# Reading a nanobody interface with a DUF484 protein

The target is a DUF484 domain-containing protein from Alphaproteobacteria.

Target sequence: MTDFTTQPGAAPDAMDRAMLRQMLIENPYWVREDAELLSHIAGASAAEGVADLGFVVREKLLREVRTLKQRQRAIADHARNNLALLARTQAFVLSLMECDDLDALDYMLAWEAPAALGVEKVRLFLEGATPMIVSESIHACGYGLADELLGDENDFTGACAPRTSRTLYGSEMGSHALCRIEAAGRNGLLALAANEADQFHTGQGTEILNFTARAIERLLDRWLSET

Starting nanobody, numbered sequentially rather than by an antibody scheme: EVQLVESGGGVVQPGGSLRLSCAASGSIFSIGLVYWYRQAAGIERELIATILKTGESRYVDSVKGRFTISRDNSENTMYLQMNSLRAEDTGLYYCAATVSYPKLRIRYWGQGTLVTVSS

The two are predicted to dock like this:
Amino acid sequence: MTDFTTQPGAAPDAMDRAMLRQMLIENPYWVREDAELLSHIAGASAAEGVADLGFVVREKLLREVRTLKQRQRAIADHARNNLALLARTQAFVLSLMECDDLDALDYMLAWEAPAALGVEKVRLFLEGATPMIVSESIHACGYGLADELLGDENDFTGACAPRTSRTLYGSEMGSHALCRIEAAGRNGLLALAANEADQFHTGQGTEILNFTARAIERLLDRWLSET
Amino acid sequence: EVQLVESGGGVVQPGGSLRLSCAASGSIFSIGLVYWYRQAAGIERELIATILKTGESRYVDSVKGRFTISRDNSENTMYLQMNSLRAEDTGLYYCAATVSYPKLRIRYWGQGTLVTVSS
């Protein structure tokens, strides 16, 4: 619409008015959803008894104020929740670094990790570790489990298939996050499971999961290396 | 080879108390974690309490404040004190413990002891 070079002060010609009218008919919300335009129109029409536009402008502005307030509250709530989760996760990882042995790690994974990470269960799988390492949260598993579940990827987030859920968690979980573990010459998995099917979804950020996995790898390297 | 044997189960009225014991015997190098589980009829076995060799312990919410896990390392015996018992606490109670050996760490299980809470 670069051809509106004719400046205000003269009425648009009949073709320009017809085009504008047709565009407004096809896009009725251009006026109804534009509070500044409605306000300008309402001021110009007050002397002509078009008081209905004053009501429309006020109603539009009230809706916009309510929407902005809802967005502002939602943003603030999300920020507070994210900061709280980050703080709990940081404290948890620092506590992990103070573990002295596999029993302390298992204890932390069973009792502290679910609350800190906001999940139902946390499990650590180490391939080929049977019978060396069997506990509540630290499991030995067969070779190839990580490759079977992750393929070429380092991590996964999404729905948990029922067979996978029973194999990994001993119960049915709705969704989970998996991250590859490589420590002490072993492959493995760190697994976080949630009851809700939509708690973990594809494309979700995995930075906290990966940081936690790398911390655990360093602990395992310290305790299980150089047999 | 390590054997864990639970005892102290029985029938008790609601509000009553029981003390479960778990005695470990055999070639014990050191006991690491001690666990207590319970299994109600038709339900999967549930972890209810854990205690580290340092004495630090944790409980599921349903038993917190009512149950106390403890251990006597000199007698290789582990305990679960159960107070204010409820009908929902009825089930088989299992102890388990990790035992460390050079290059090995194995979790052993007891056979279970039955606790019945009924009027």

Nothing here is measured experimentally; all structures and binding effects are computational predictions.

## CDR2 and CDR3 at the target's helix and loop

Candidate 1 makes two edits to the starting binder, T50D in CDR2 and R107Y in CDR3. The modelled interface deteriorates sharply. In the baseline, meaning the best design so far, binder T50 lies against the target's helical residues Y107 and W111 and hydrogen-bonds to W111. Binder R107 hydrogen-bonds to the backbone of target S135 and forms a salt bridge with target E136, both in a loop. The candidate cannot be placed reliably on the target, so there are no new contacts to read. Putting a charged aspartate against aromatic rings may be costly, but this result cannot separate the two edits.

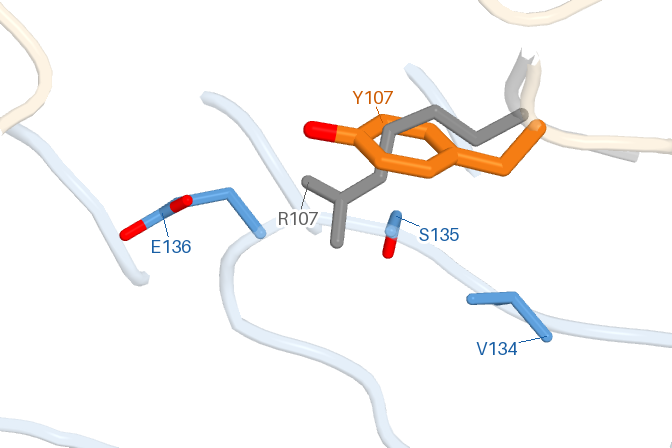
Binder R107Y laid onto the earlier design's pose, with the old side chain in gray, the new one in orange, and target V134, S135 and E136 in blue. Throughout, dashed lines are the polar contacts of just the one model drawn; the text goes by what most predictions agree on, which may be fewer bonds.

Candidate 2 combines L52V, K53F and R58K in CDR2, and the modelled interface deteriorates severely. In the baseline, binder L52 touches target Y107, and binder K53 pairs with target D101. Binder R58 rests on target Y107 and W111 while forming a salt bridge with target E112. No dependable pose emerges for the candidate. Lysine keeps the charge of arginine but lacks its flat guanidinium group, which suits aromatic neighbors; that is one possible cause among the three edits.

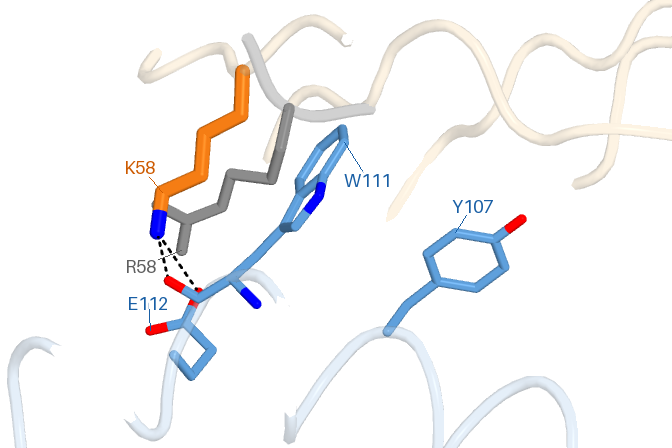
Binder R58K beside target Y107, W111 and E112.

Candidate 3 carries R58I alone. The result is a large deterioration of the modelled interface, with no trustworthy placement. Isoleucine is hydrophobic, but it is shorter than arginine and cannot form the salt bridge with target E112. Since this edit is isolated, it shows that binder R58 matters in the model, probably because one side chain serves both the target's aromatic pair and the acid next to it.

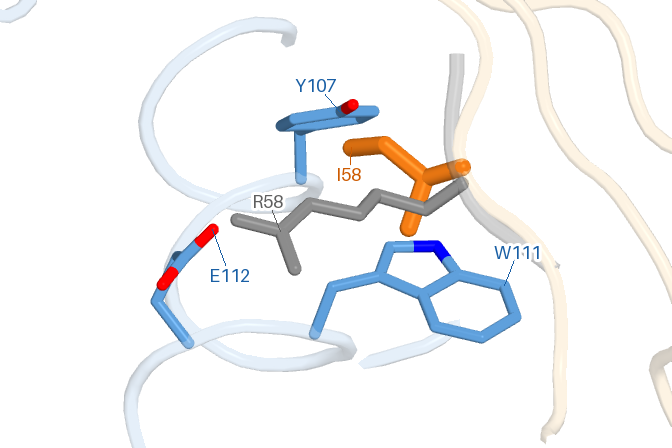
Binder R58I overlaid on the earlier design's pose, near target Y107, W111 and E112.

With R107Y alone, candidate 4 improves the modelled interface and replaces the starting design as the baseline. The binder gives up the arginine's hydrogen bond and salt bridge, and its new tyrosine lies along target V134, S135 and E136. Binder framework residue Y37 also gains packing against target E136. This target loop appears to reward close packing more than a charge pair at this position. Looking back, T50D becomes the likely source of the trouble in candidate 1.

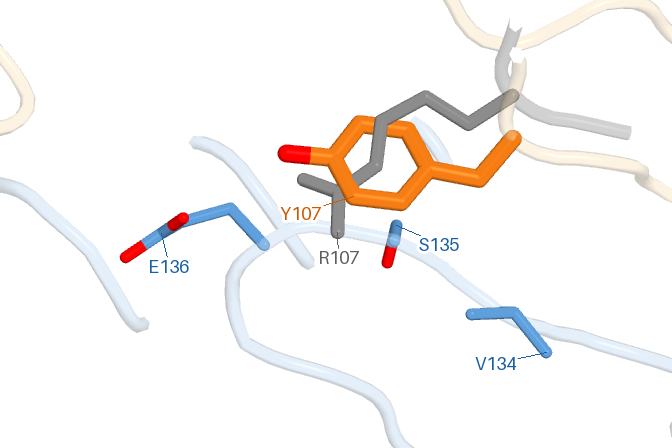
Binder R107Y with target V134, S135 and E136.

Candidate 5 introduces Y35F in CDR1, K53F in CDR2 and Y107W in CDR3. The modelled interface deteriorates greatly. In the baseline, binder Y35 hydrogen-bonds to target D106 and to the backbone of target E136, and phenylalanine lacks the hydroxyl for such bonds. Binder K53 has no persistent contact by now, while tryptophan would bring more bulk against target V134 to E136. The missing hydroxyl and the larger ring are both plausible causes, but without a reliable pose neither is established.

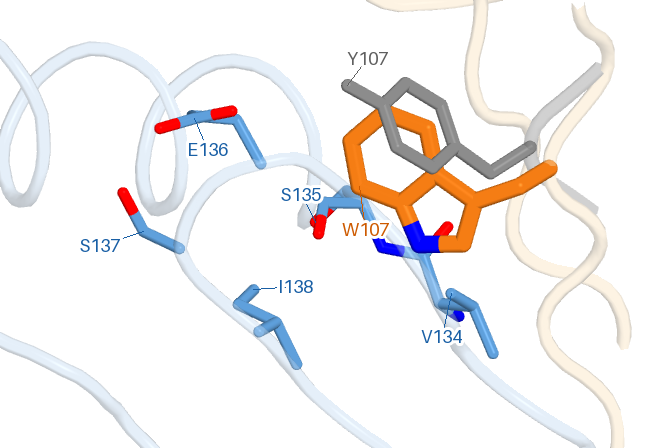
Binder Y107W laid onto the earlier design's pose, with target V134, S135, E136, S137 and I138.

Candidate 6 pairs the binder edits L52M and Y107L. The modelled interface improves, and both enter the baseline. Binder M52 keeps the contact with target Y107 and also reaches target A104, as a longer, flexible side chain can. Binder L107 still covers target V134 and S135 but no longer touches E136. Nearby, binder R105 gains a hydrogen bond to the backbone of target I133. The credit cannot be divided, although binder position 107 evidently can do without either a charge or a ring.

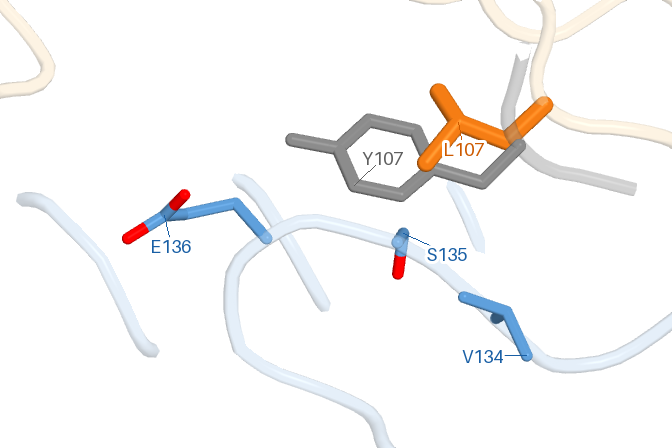
Binder Y107L next to target V134, S135 and E136.

## Around target M132 and D103

Candidate 7 makes the CDR3 edit L104I, which leaves the modelled interface essentially unchanged. Binder L104 only grazes target M132, whereas isoleucine settles against it. The two side chains have the same size and similar hydrophobicity, and the closer contact brings no clear predicted benefit. The baseline keeps its leucine.

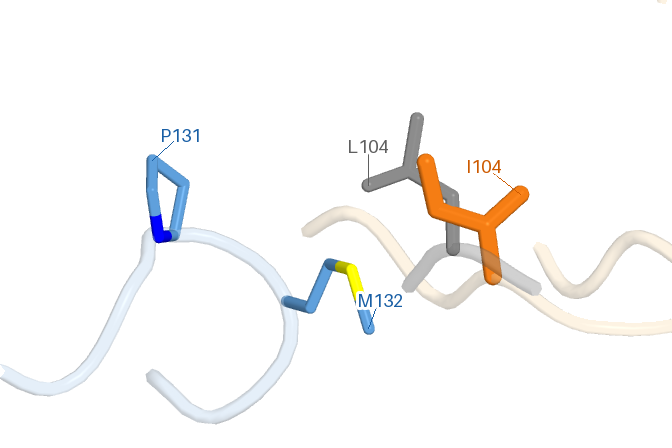
Binder L104I beside target P131 and M132.

In candidate 8, the edits are L33H, R58F and L107W, and the modelled interface deteriorates steeply. Binder L33, in CDR1, normally sits against target D103, D106 and Y107, where histidine would insert a polar ring. Phenylalanine at binder position 58 cannot keep the salt bridge to target E112, and tryptophan would replace a compact leucine against target V134 and S135. The candidate's pose is too uncertain to inspect. Given candidate 3, losing the arginine could be enough, so little can be concluded about the other edits.

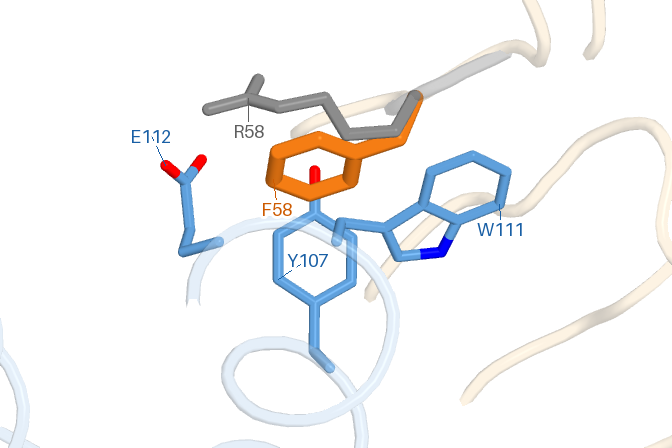
Binder R58F superposed on the earlier design's pose, with target Y107, W111 and E112.

Candidate 9 brings together K53N, E56Y and R105W. The modelled interface deteriorates, so none is kept. Binder position 53 has no lasting contact before or after, and position 56 loses its packing on target Y107. In the baseline, binder R105 forms a salt bridge with target D103 and hydrogen bonds with target M132, I133 and S135. Tryptophan touches a broader stretch of the target, including L102, D106, V134 and I138, and hydrogen-bonds to D103. Binder positions 105 and 107 also gain backbone hydrogen bonds to target V134. Broader contact is therefore no guarantee of improvement. The lost charge pair may outweigh it, though the CDR2 edits could also contribute.

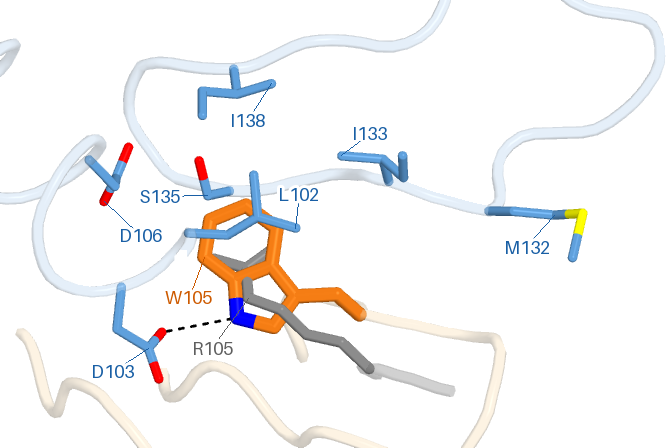
Binder R105W among target L102, D103, D106, M132, I133, S135 and I138.

## The helical face from target D103 to W111

Candidate 10 applies T50V and M52I, and a large deterioration of the modelled interface follows. Valine has nearly the shape of threonine but lacks the hydroxyl available to binder T50 for bonding to target W111. Isoleucine branches close to the backbone and may not span target A104 and Y107 as methionine does. Both explanations remain inferences, because the model finds no convincing arrangement for this complex.

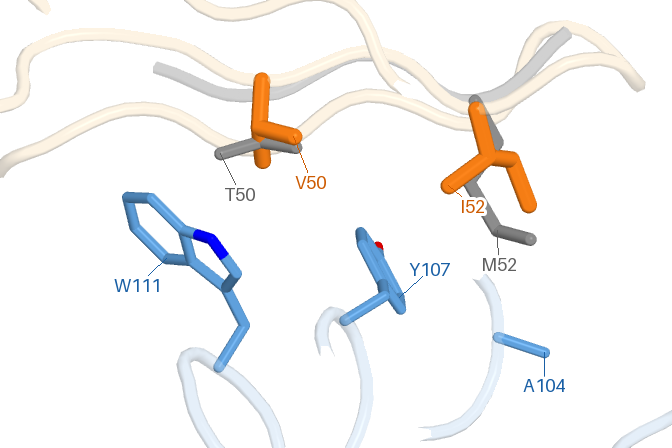
Binder T50V and M52I with target A104, Y107 and W111.

Candidate 11 carries T50A and S57K. Here too the modelled interface deteriorates sharply. Binder A50 still touches target W111, but the hydrogen bond to it is gone, as is the packing on target Y107. Binder position 57 only brushes target Y107 with either side chain, and binder R105 loses its bond to the backbone of target I133. Aspartate, valine and alanine at position 50 have now all appeared in poor candidates. That suggests a need for a small, neutral hydrogen-bonding residue, although none was tested alone.

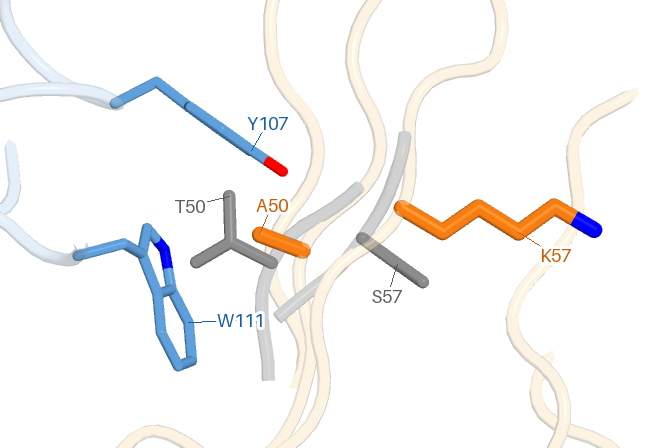
Binder T50A and S57K near target Y107 and W111.

The single CDR3 edit in candidate 12 is T98N, with which the modelled interface deteriorates. Threonine and asparagine both hydrogen-bond to target D103, so the local contacts do not explain the difference. Binder R105 again loses its bond to the backbone of target I133, which may mean that the edit shifts CDR3. T98 stays in the baseline.

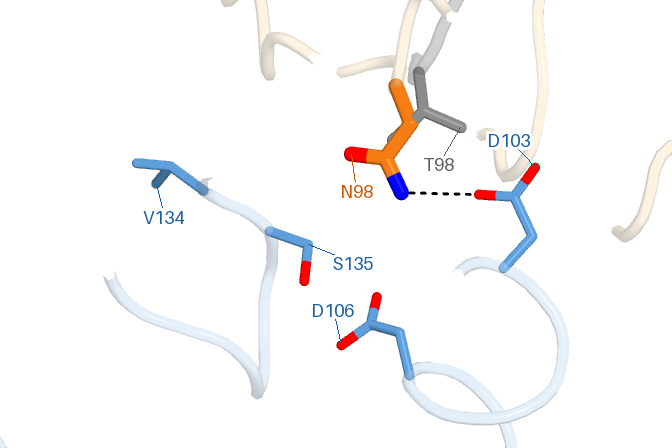
Binder T98N with target D103, D106, V134 and S135.

## Rim and center around target Y107

Candidate 13 combines E56D in CDR2 with Y101K and I106R in CDR3. The modelled interface improves, and all three are carried forward. The shorter binder D56 only skims target Y107, where glutamate packed against it, and binder position 101 has no stable contact in either form. Binder R106 now rests on target P131, which isoleucine hardly reached. Meanwhile, binder R105 loses its backbone-to-backbone bond with target M132 and its hydrogen bond to target S135. The added positive charge may suit this acidic target, but the mixed contact changes do not single out a cause.

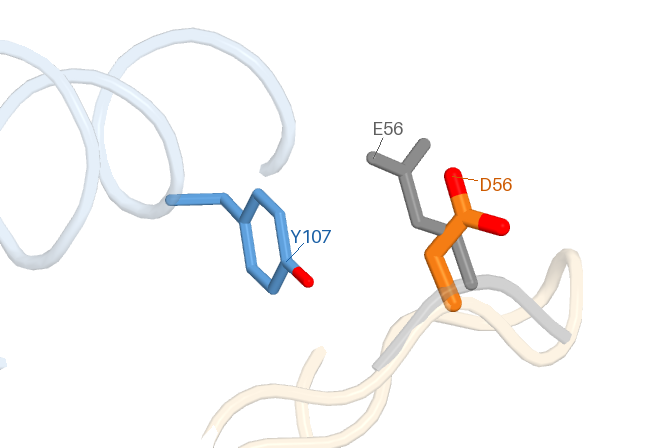
Binder E56D beside target Y107.

Candidate 14 has M52N, Y59L and L107F. Its modelled interface deteriorates severely, and no pose is reliable. Asparagine puts a short polar group where binder M52 covers target A104 and Y107. Binder Y59 has only a glancing contact with target W111, and phenylalanine enlarges the binder residue facing target V134 and S135. Since tyrosine was accepted at that position, the ring seems a less likely cause than the loss of methionine, though the edits are not separated.

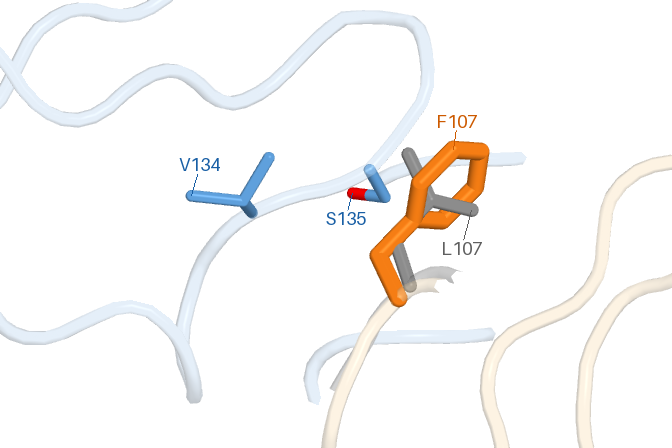
Binder L107F laid onto the earlier design's pose, with target V134 and S135.

Candidate 15 edits CDR1 with S30G and L33A, and the modelled interface deteriorates by a wide margin. Binder position 30 makes no regular contact before or after. Alanine at binder position 33 still touches target D103 but loses target D106 and Y107. Binder M52 picks up contact with target D103, while binder Y35 and R105 lose their hydrogen bonds to the backbones of target E136 and M132, respectively. A gap left by the leucine is a plausible explanation, although glycine could also loosen CDR1.

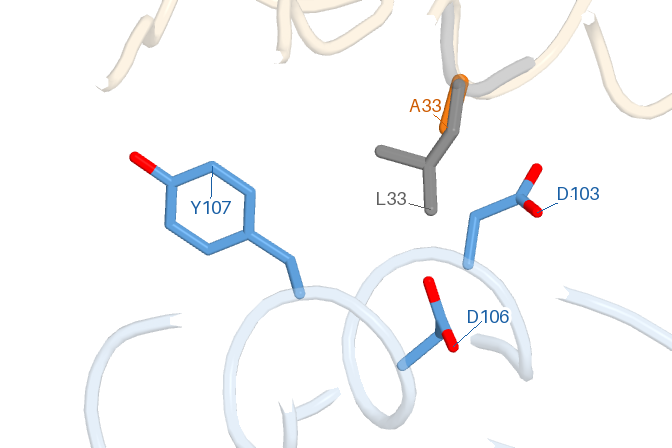
Binder L33A with target D103, D106 and Y107.

Candidate 16 combines Y35F, S57G and R58M. The modelled interface deteriorates greatly, leaving no dependable placement. The edits remove the binder hydroxyl that serves target D106 and E136, along with the charge that pairs with target E112. Binder S57 bonds to target Y107 through its backbone, which glycine could still do, though with more flexibility. The result agrees with the earlier edits at binder positions 35 and 58 without isolating either.

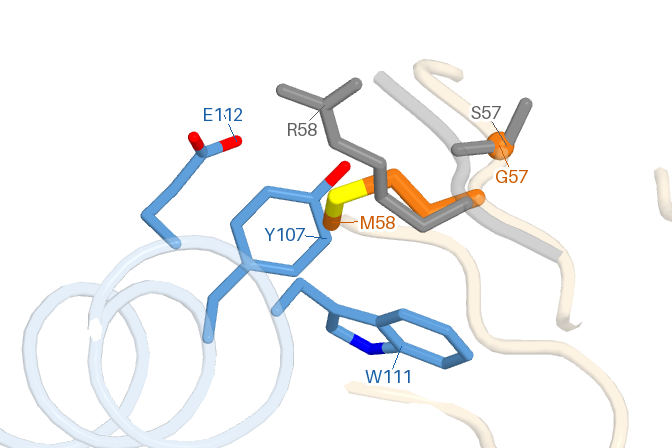
Binder R58M and S57G overlaid on the earlier design's pose, near target Y107, W111 and E112.

## The interface as a whole

The best design is candidate 13, whose modelled interface is confidently predicted and greatly improved over the start. It carries L52M, E56D, Y101K, I106R and R107L, the last reached by way of tyrosine.

Final sequence: EVQLVESGGGVVQPGGSLRLSCAASGSIFSIGLVYWYRQAAGIERELIATIMKTGDSRYVDSVKGRFTISRDNSENTMYLQMNSLRAEDTGLYYCAATVSKPKLRRLYWGQGTLVTVSS

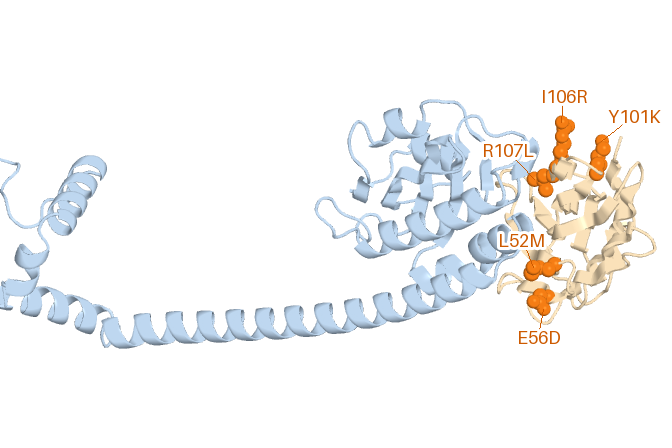
The whole final complex, with the target in pale blue, the binder in pale orange, and side chains that differ from the start as orange spheres.

Against the target helix bearing D103, D106, Y107, W111 and E112, the predictions favor hydrophobic packing combined with well-placed polar groups. The clearest case is arginine at binder position 58, which meets both target rings and E112. Threonine is preferred to asparagine at binder position 98. With less certainty, because the edits came in groups, the predictions favor leucine at binder position 33, the hydroxyls of Y35 and T50, and a flexible methionine at 52. Binder framework residues Y37, L47 and V60 add contacts around target W111 and E136, but were never varied.

Along target P131 to E136, the predictions favor an uncharged packing residue, leucine or tyrosine, at binder position 107, with binder R105 retained to link target D103 to the backbone of target M132. They accept positive charge at binder positions 101 and 106, and either leucine or isoleucine at 104. They argue against replacing binder R58, shrinking L33, removing the hydroxyls at 35 and 50, or trading the R105 salt bridge for bulk.